# Designing an antibody against a Hahella peptidase C58 domain

The target is a peptidase C58 YopT-type domain-containing protein from Hahella.

Target sequence: MIIRRIAEFDQTVAMSGLAGRSQAASEGACHNFTINWLSLMFQDNGDITRARQRMAKLGVRSGAGNPVLQKAFGDRWDEGGNAYKQADKLMIQIRGLKEVALLKDYSHFSQRWLESTLMSPQYAGYIYSFWFPMKVVGADGAHTIGFFRSISGRQGQVVPNDATIVVFDPNYGEFHVPEAEFHKWFRKFRTYYGGTVASHMVKCVAPS

Starting antibody Fv, numbered sequentially along each chain: VH: QVQLQESGAEVMKPGASVKISCKATGYTFTSYIMEWVKQRPGHGLEWIGEIDPYLDNAYYNEKFKGKATFTADTSSNTAYMQLSSLTSEDSAVYYCARRLDQERYWGQGTTLTVSS VL: DIELTQSPATLSVTPGDSVSLSCRASQSIGTDLHWYQQKSHESPRLLIKYANQLLSGIPSRFSGSGSGTDFTLSINSVETEDFGMYFCQQSRQFPWTFGGGTKLEIK

Here is the predicted structure of the unmutated complex.
């Protein structure tokens, strides 16, 4: 199988239909859209054939395009520490999810580590936040995307159900990425964010 | 504002090839998939396929494999469709369309006439 | 491929009449069915998405219904500006397909 963008999404277009446009609303939406996307992926049991319906649901504002909530989260993100972590936990819980692991906390970027993690996943849902030195398509040096891997427990071991990584970037949409091709997808992805990823945070979620 | 400007009408002989252009303005070219659609009088609309400028890859309706070839030039924000080995069945209006969900921004259409 | 069969092929009416246009899918497509209008020498225009969601700016005399394989576009009290071609389109599976169309014309 080849890499495919299954459905397009543009968070700035999605936000323009709410309470008017503001820069704060545009800058802060990626994290919230990513959490909503993961919630929908779990509701759909990882069904990639429903990607266009997921994008439609995100665009209609299932809370994802709430600029007041996104600004409140963004303010606590800038504060850092426990306030940020509590705001993040609340946004995840509102979507019927829970944080089940923090695999990286603003650590030095390692593509090899990320690839290894997604190739032998312990969790299905991933919130991937990263920082880069250049502004790209509505990002101001930080951005959040999601990964999803269908998994099951077998004999106490967590194994992937297929060879597919589903990726959501709030600026571009949902991608179906064969695991053998993830390095190619990630290389392309980096060119749209200045070619450099300085550090990343990787958080895992599951249904509550 | 979003605009898709297609190249002008073409009159071609059977066996020739033609390249239709679609220049995009008013939006980020790599953010959206570009589709190509054929319309013949009395036959309605046929989806030829799509090109993803982000990934630089194309996906074709099986009916048009070997007939149509898509390319995209991100430096000029222009999508292209080449039709090869033209026959009278290729006489149609061809649209490019930028897709978002089920809403499409359409080009004005390019009329191709293949006459012997 | 999913085939969409539209009926009737032509519908001749007088302004003020109410009409229903049918689109039947060769297999279940849930609600992944959309309706387009195309007037002479124009690009297609989306009227209804996902079977029954009317687009902003489309007159309320248009409505859609159906799910699975049988879908209907209804126009209450046809106006002279409504004459033209109507197409259904499915977004359930590639390749995207369109119906053959229904021509709405003045009697």
């Amino acid at each position: 199988m080849i890499i495919r963008r299954i459905a397009e999404f543009d968070q700035t277009v999605a936000m323009s239909g709410l309470a008017g446009r503001s820069q704060a609303a545009s800058e802060g939406a990626c994290h919230n859209f990513t959490i909503n996307w993961l919630s929908l992926m779990f509701q759909d049991n990882g069904d990639i054939t429903r990607a266009r319906q997921r994008m439609a649901k995100l665009g209609v504002r299932s809370g994802a395009g709430n600029p007041v909530l996104q600004k409140a989260f963004g303010d606590r993100w800038d504060e850092g520490g426990n306030a940020y972590k509590q705001a993040d936990k609340l946004m995840i819980q509102i979507r019927g999810l829970k944080e089940v692991a923090l695999l990286k906390d603003y650590s030095h970027f390692s593509q090899r580590w990320l690839e290894s993690t997604l190739m032998s996943p312990q969790y299905a849902g991933y919130i991937y936040s990263f920082w880069f030195p250049m502004k790209v398509v509505g990002a101001d040096g930080a951005h959040t995307i999601g990964f999803f891997r269908s998994i099951s427990g077998r004999q106490g071991q967590v194994v992937p159900n297929d060879a597919t990584i589903v990726v959501f970037d709030p600026n571009y949409g949902e991608f179906h990425v064969p695991e053998a091709e993830f390095h190619k997808w990630f290389r392309k992805f980096r060119t749209y964010y200045g070619g450099t990823v300085a550090s990343h945070m990787v958080k895992c979620v599951a249904p509550s | 504002q979003v605009q898709l400007q297609e190249s002008g009408a073409e009159v071609m002989k059977p066996g020739a090839s033609v390249k239709i252009s679609c220049k995009a303005t008013g939006y980020t070219f790599t953010s959206y998939i570009m589709e190509w659609v054929k319309q013949r009088p009395g036959h309605g609309l046929e989806w030829i396929g799509e090109i993803d400028p982000y990934l630089d890859n194309a996906y074709y309706n099986e009916k048009f494999k070997g007939k149509a070839t898509f390319t995209a030039d991100t430096s000029s924000n222009t999508a292209y469709m080449q039709l090869s080995s033209l026959t009278s069945e290729d006489s149609a209006v061809y649209y490019c369309a930028r897709r978002l969900d089920q809403e499409r921004y359409w080009g004005q259409g390019t009329t191709l006439t293949v006459s012997s | 491929d999913i085939e969409l069969t539209q009926s009737p092929a032509t519908l001749s009416v007088t302004p003020g009449d109410s009409v229903s246009l049918s689109c039947r899918a060769s297999q279940s497509i849930g609600t992944d069915l959309h309706w387009y209008q195309q007037k002479s020498h124009e690009s297609p225009r989306l009227l209804i998405k996902y079977a029954n969601q009317l687009l902003s700016g489309i007159p309320s005399r248009f409505s859609g219904s159906g799910s699975g394989t049988d879908f209907t576009l209804s126009i209450n009290s046809v106006e002279t500006e409504d004459f033209g071609m109507y197409f259904c389109q499915q977004s359930r599976q590639f390749p995207w397909t369109f119906g053959g169309g229904t021509k709405l014309e003045i009697k």

All structures and binding outcomes here are computed predictions, with nothing measured in an assay.

## Heavy-chain CDR-H1 and its neighbours

The first step, heavy-chain T30I, is predicted to improve binding. Threonine rests against target Y192 and hydrogen-bonds to target R5 through its backbone. Isoleucine keeps both contacts and also reaches target Y172, so a larger nonpolar side chain seems to suit these two aromatic rings. This variant becomes the current lead.

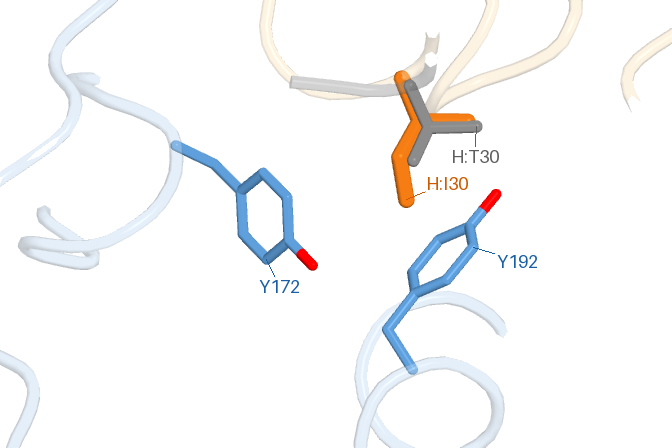
Heavy-chain T30I beside target Y172 and Y192, with the old side chain gray, the new one orange and target residues blue. These views use one predicted model apiece and draw its polar contacts as dashes; only those that persist from model to model count as bonds in the text.

With heavy-chain D52W, Y54Q and R99Y together, predicted affinity falls sharply. The swaps remove salt bridges to target R5 and E8, along with a ring that lies against target Y172, F175, K188 and Y192. The variant cannot be placed reliably on the target, so its new contacts are unknown and no single swap can be blamed. The current lead stands.

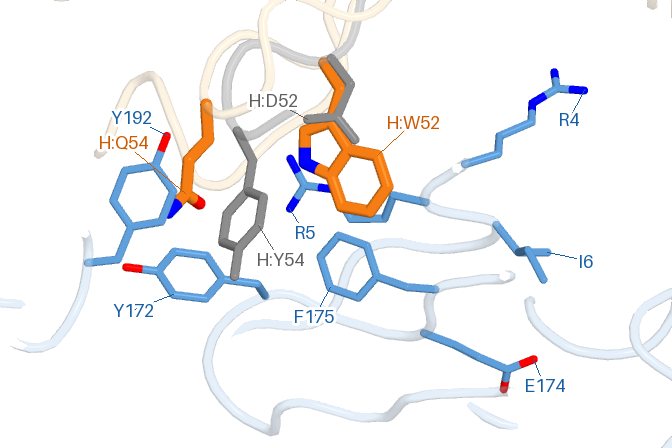
Heavy-chain Y54Q and D52W, overlaid on the earlier design's pose, near target R5, Y172, F175 and Y192.

Pairing heavy-chain I33L with light-chain F94L raises predicted affinity, and both are carried forward. Like isoleucine, heavy-chain L33 packs against target R5 and E8 and makes a backbone hydrogen bond to E8. Light-chain position 94 only grazes target R4 either way. These unchanged contacts do not explain the gain or reveal which swap supplies it.

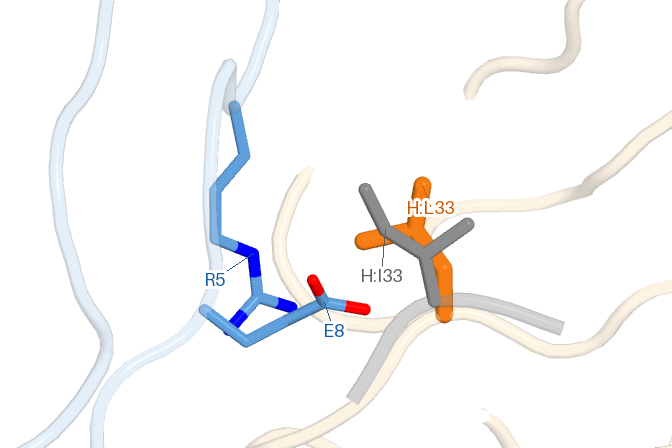
Heavy-chain I33L next to target R5 and E8.

Heavy-chain D52E is predicted to impair binding severely and is dropped. Glutamate retains the packing and salt bridge with target R5, but the hydrogen bond from heavy-chain N57 to the backbone of target I3 disappears. The extra methylene may push the loop out of position: preserving a charge does not guarantee preserving the fit.

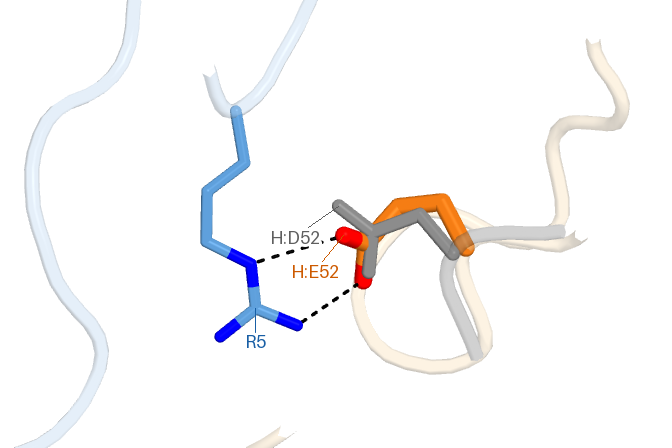
Heavy-chain D52E beside target R5.

Predicted affinity falls with heavy-chain L33Y, so leucine stays. Tyrosine hydrogen-bonds to the backbone of target R5 and still touches E8, but loses the packing on R5 and the backbone bond to E8. Heavy-chain Y59 gains contacts with target I2 and I3, while heavy-chain S31 leaves target Y172. The ring is probably bulky enough to shift the surrounding interface.

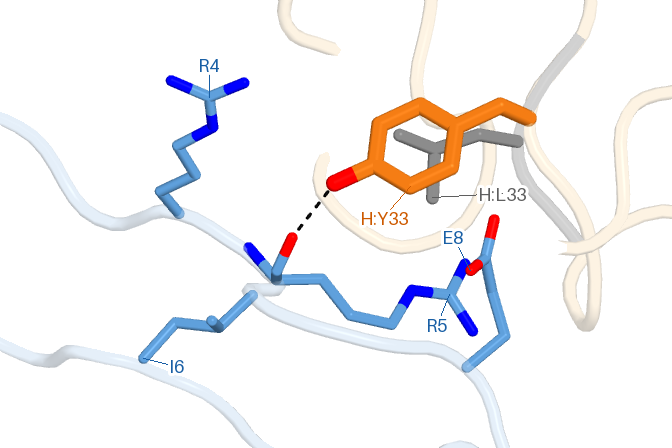
Heavy-chain L33Y among target R4, R5, I6 and E8.

The next swap, heavy-chain S31K, is predicted to improve binding and joins the current lead. Lysine preserves serine's backbone bond to target R5 and its contact with Y172. It also extends to target D10, packing against it and forming a salt bridge, which likely accounts for the gain.

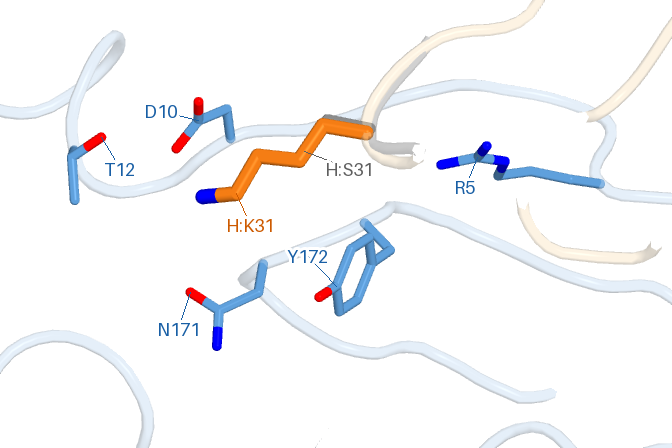
Heavy-chain S31K near target R5, D10 and Y172.

## Light-chain loops and the heavy-chain contact surface

Light-chain Q93K leaves predicted affinity about the same and is not kept. Neither side chain contacts the target consistently, so the added charge has no apparent partner there.

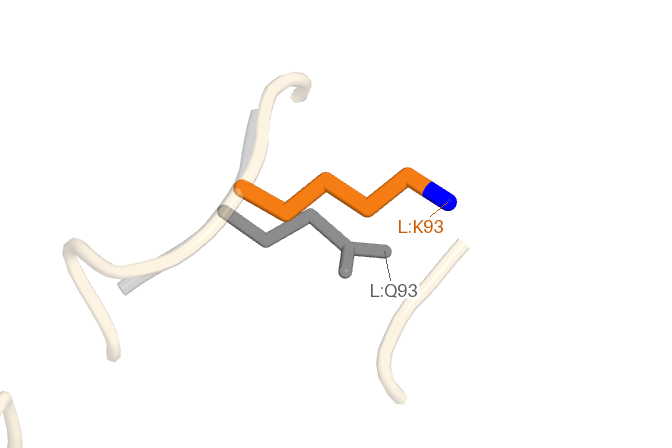
Light-chain Q93K, with no target residue close enough to be drawn.

Combining heavy-chain Y32M, Y59F and D101T also makes little difference to predicted binding. Position 32 trades packing on target E8 for D10, F59 lies against target R4 as tyrosine does, and position 101 goes from brushing target A56 to brushing E8. Heavy-chain L33 loses its backbone bond to target E8. The changes may be individually minor or may cancel, and none is carried forward.

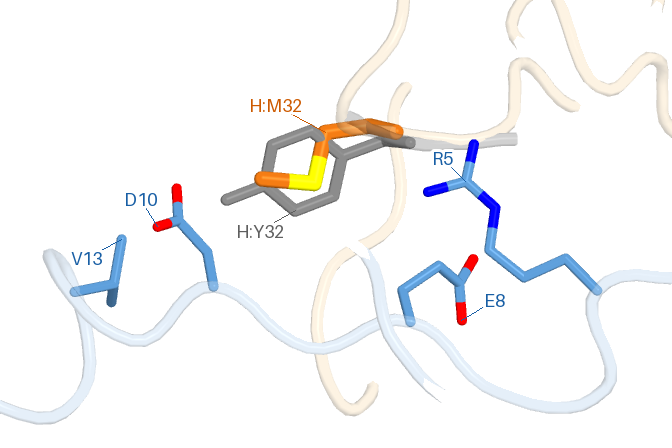
Heavy-chain Y32M near target R5, E8, D10 and V13.

Heavy-chain I30T and L33I with light-chain L94F restore three starting residues, and predicted affinity falls. Heavy-chain position 30 loses target Y172, and position 33 loses its packing on target R5, while light-chain position 94 still only skims target R4. This supports the earlier swaps as a group, and the current lead retains them.

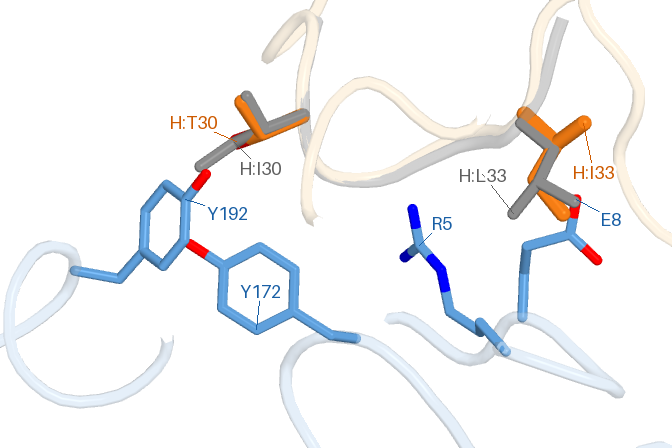
Heavy-chain I30T and L33I with target R5, E8, Y172 and Y192.

Predicted binding holds roughly level with light-chain L55E and R92K. Neither position has a lasting target contact before or after, which fits the lack of effect. Both swaps are set aside.

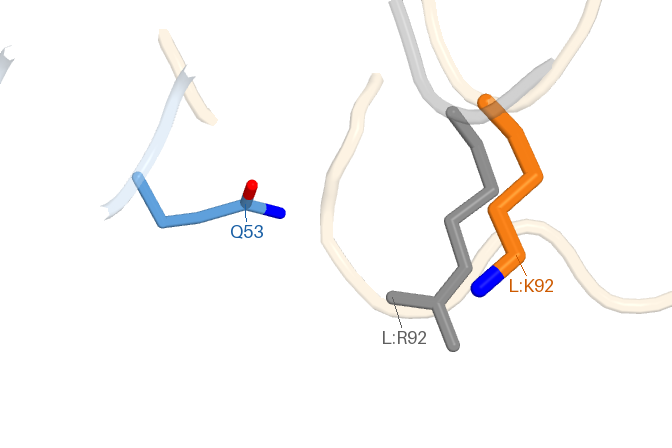
Light-chain R92K near target Q53.

Together, heavy-chain Y54N and light-chain R92F are predicted to impair binding, leaving the current lead in place. Asparagine still contacts target Y192 and makes hydrogen bonds to it and K188, but gives up tyrosine's packing on Y172, F175 and K188. Light-chain F92 only brushes target R50 and Q53.

Nearby, heavy-chain Y32 moves from target E8 to D10, heavy-chain K31 stops packing on D10, and heavy-chain L100 settles against target V13. Losing the aromatic ring at heavy-chain position 54 is the likeliest cause of the decline, though that swap is not tested alone.

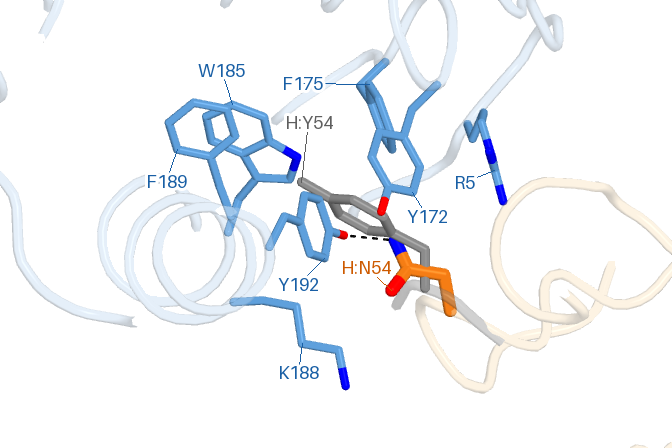
Heavy-chain Y54N facing target Y172, F175, K188 and Y192.

## Heavy-chain CDR-H3 and the charged contacts

When heavy-chain L100Y and D101S are combined with light-chain Q53E, predicted affinity rises, and all three enter the current lead. Heavy-chain L100 hardly reaches target V13, whereas tyrosine lies across E8, F9, D10 and V13 and hydrogen-bonds to the backbone of D10. Heavy-chain Y32 shifts from target E8 to D10.

Heavy-chain S101 loses aspartate's faint contact with target A56, and light-chain position 53 stays unengaged. The tyrosine offers the clearest explanation, but its contribution cannot be separated from the other two.

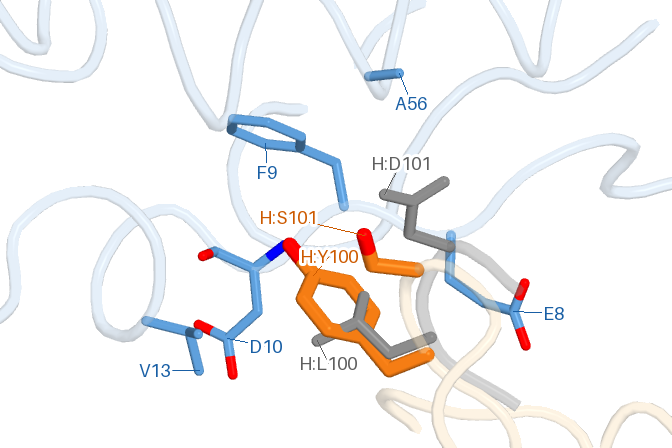
Heavy-chain L100Y and D101S near target E8, F9, D10, V13 and A56.

Heavy-chain D52S and R99S with light-chain L94E bring a steep fall in predicted affinity and are discarded. The serines give up salt bridges to target R5 and E8, respectively, and heavy-chain Y32 stops packing on target D10. Light-chain E94 forms salt bridges with target R4 and R52. Light-chain D32 gains a hydrogen bond to target Q53, but light-chain R92 now sits near the like charge of target R50. New salt bridges evidently need not make up for what is disturbed elsewhere.

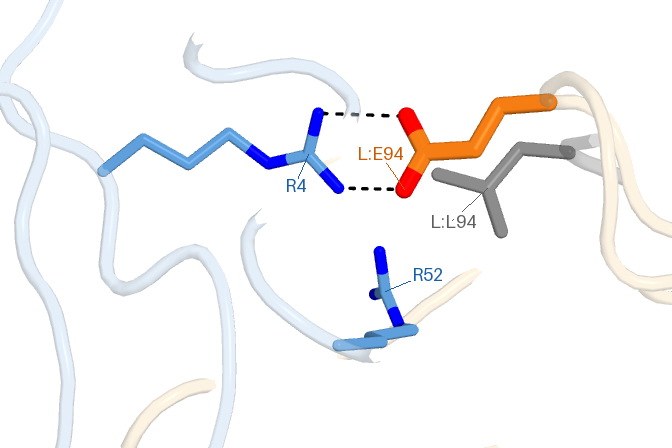
Light-chain L94E with target R4 and R52.

Heavy-chain K31L is predicted to impair binding, so lysine remains. Leucine keeps the backbone bond to target R5 and the packing on D10 and Y172, and heavy-chain Y54 gains contact with target K188. The salt bridge to D10 is gone, however. Since lysine is favored over both serine and leucine, its positive charge appears to matter more than bulk alone.

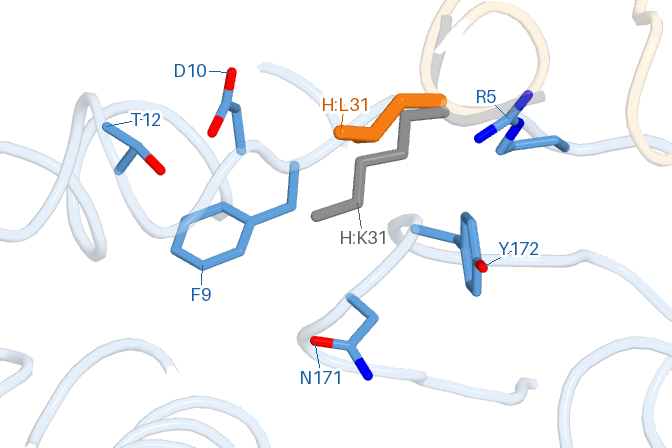
Heavy-chain K31L near target R5, D10 and Y172.

On its own, heavy-chain R99S leaves predicted affinity essentially unchanged and is not adopted. The salt bridge to target E8 dwindles to a glancing contact, and heavy-chain Y32 no longer packs on target D10. That bridge therefore seems dispensable here. The earlier steep fall involving R99S more likely reflects heavy-chain D52S, light-chain L94E or the combination, with D52S the stronger suspect given that position's sensitivity to glutamate.

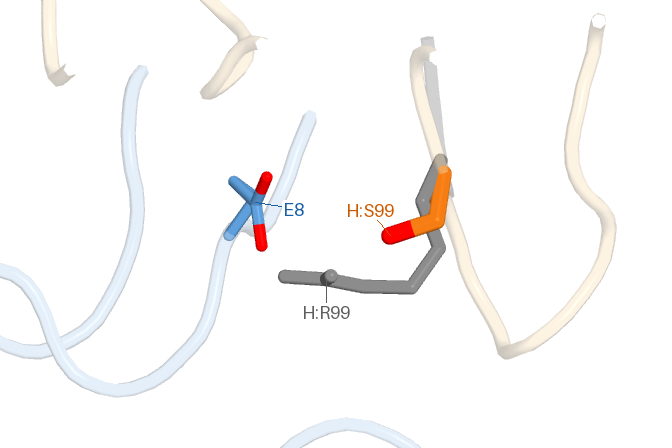
Heavy-chain R99S beside target E8.

## The whole interface

The best design carries heavy-chain T30I, S31K, I33L, L100Y and D101S, plus light-chain Q53E and F94L. It is predicted to bind far better than the starting antibody, with a confidently modelled interface.

Final sequence: VH: QVQLQESGAEVMKPGASVKISCKATGYTFIKYLMEWVKQRPGHGLEWIGEIDPYLDNAYYNEKFKGKATFTADTSSNTAYMQLSSLTSEDSAVYYCARRYSQERYWGQGTTLTVSS VL: DIELTQSPATLSVTPGDSVSLSCRASQSIGTDLHWYQQKSHESPRLLIKYANELLSGIPSRFSGSGSGTDFTLSINSVETEDFGMYFCQQSRQLPWTFGGGTKLEIK

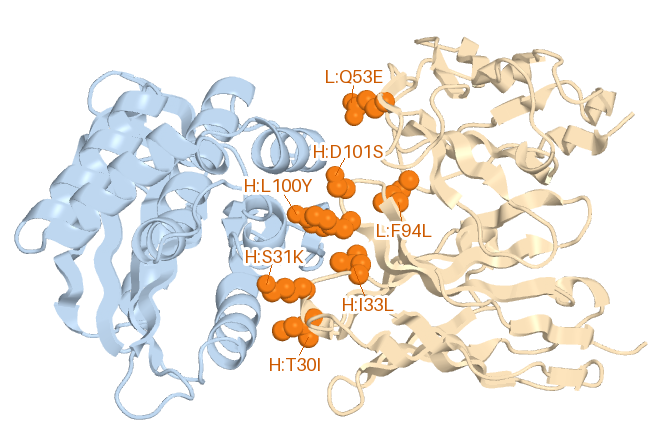
The final complex, with the target pale blue, the antibody pale orange and side chains that differ from the start as orange spheres.

The predictions favor an interface carried mainly by the heavy chain, along target I3 through V13 and the aromatic patch of target Y172, F175 and Y192. That patch suits nonpolar and aromatic partners, namely heavy-chain I30, Y54 and L55. Target R5 is best served by the short acid at heavy-chain D52, and target D10 by the long, positive heavy-chain K31. Leucine appears to fit heavy-chain position 33, and tyrosine position 100, although both arrive alongside other swaps.

Heavy-chain E50 pairs with target R4, heavy-chain N57 bonds to the backbone of target I3, and light-chain W96 rests on target R52, but none is tested directly. Heavy-chain R99 tolerates serine, and the light-chain swaps at positions 55, 92 and 93 offer no predicted gain.

The predictions argue against lengthening the acid at heavy-chain position 52, crowding position 33 with tyrosine or removing the charge at position 31. Every variant that replaces heavy-chain D52 or Y54 has lower predicted affinity, so both are best preserved.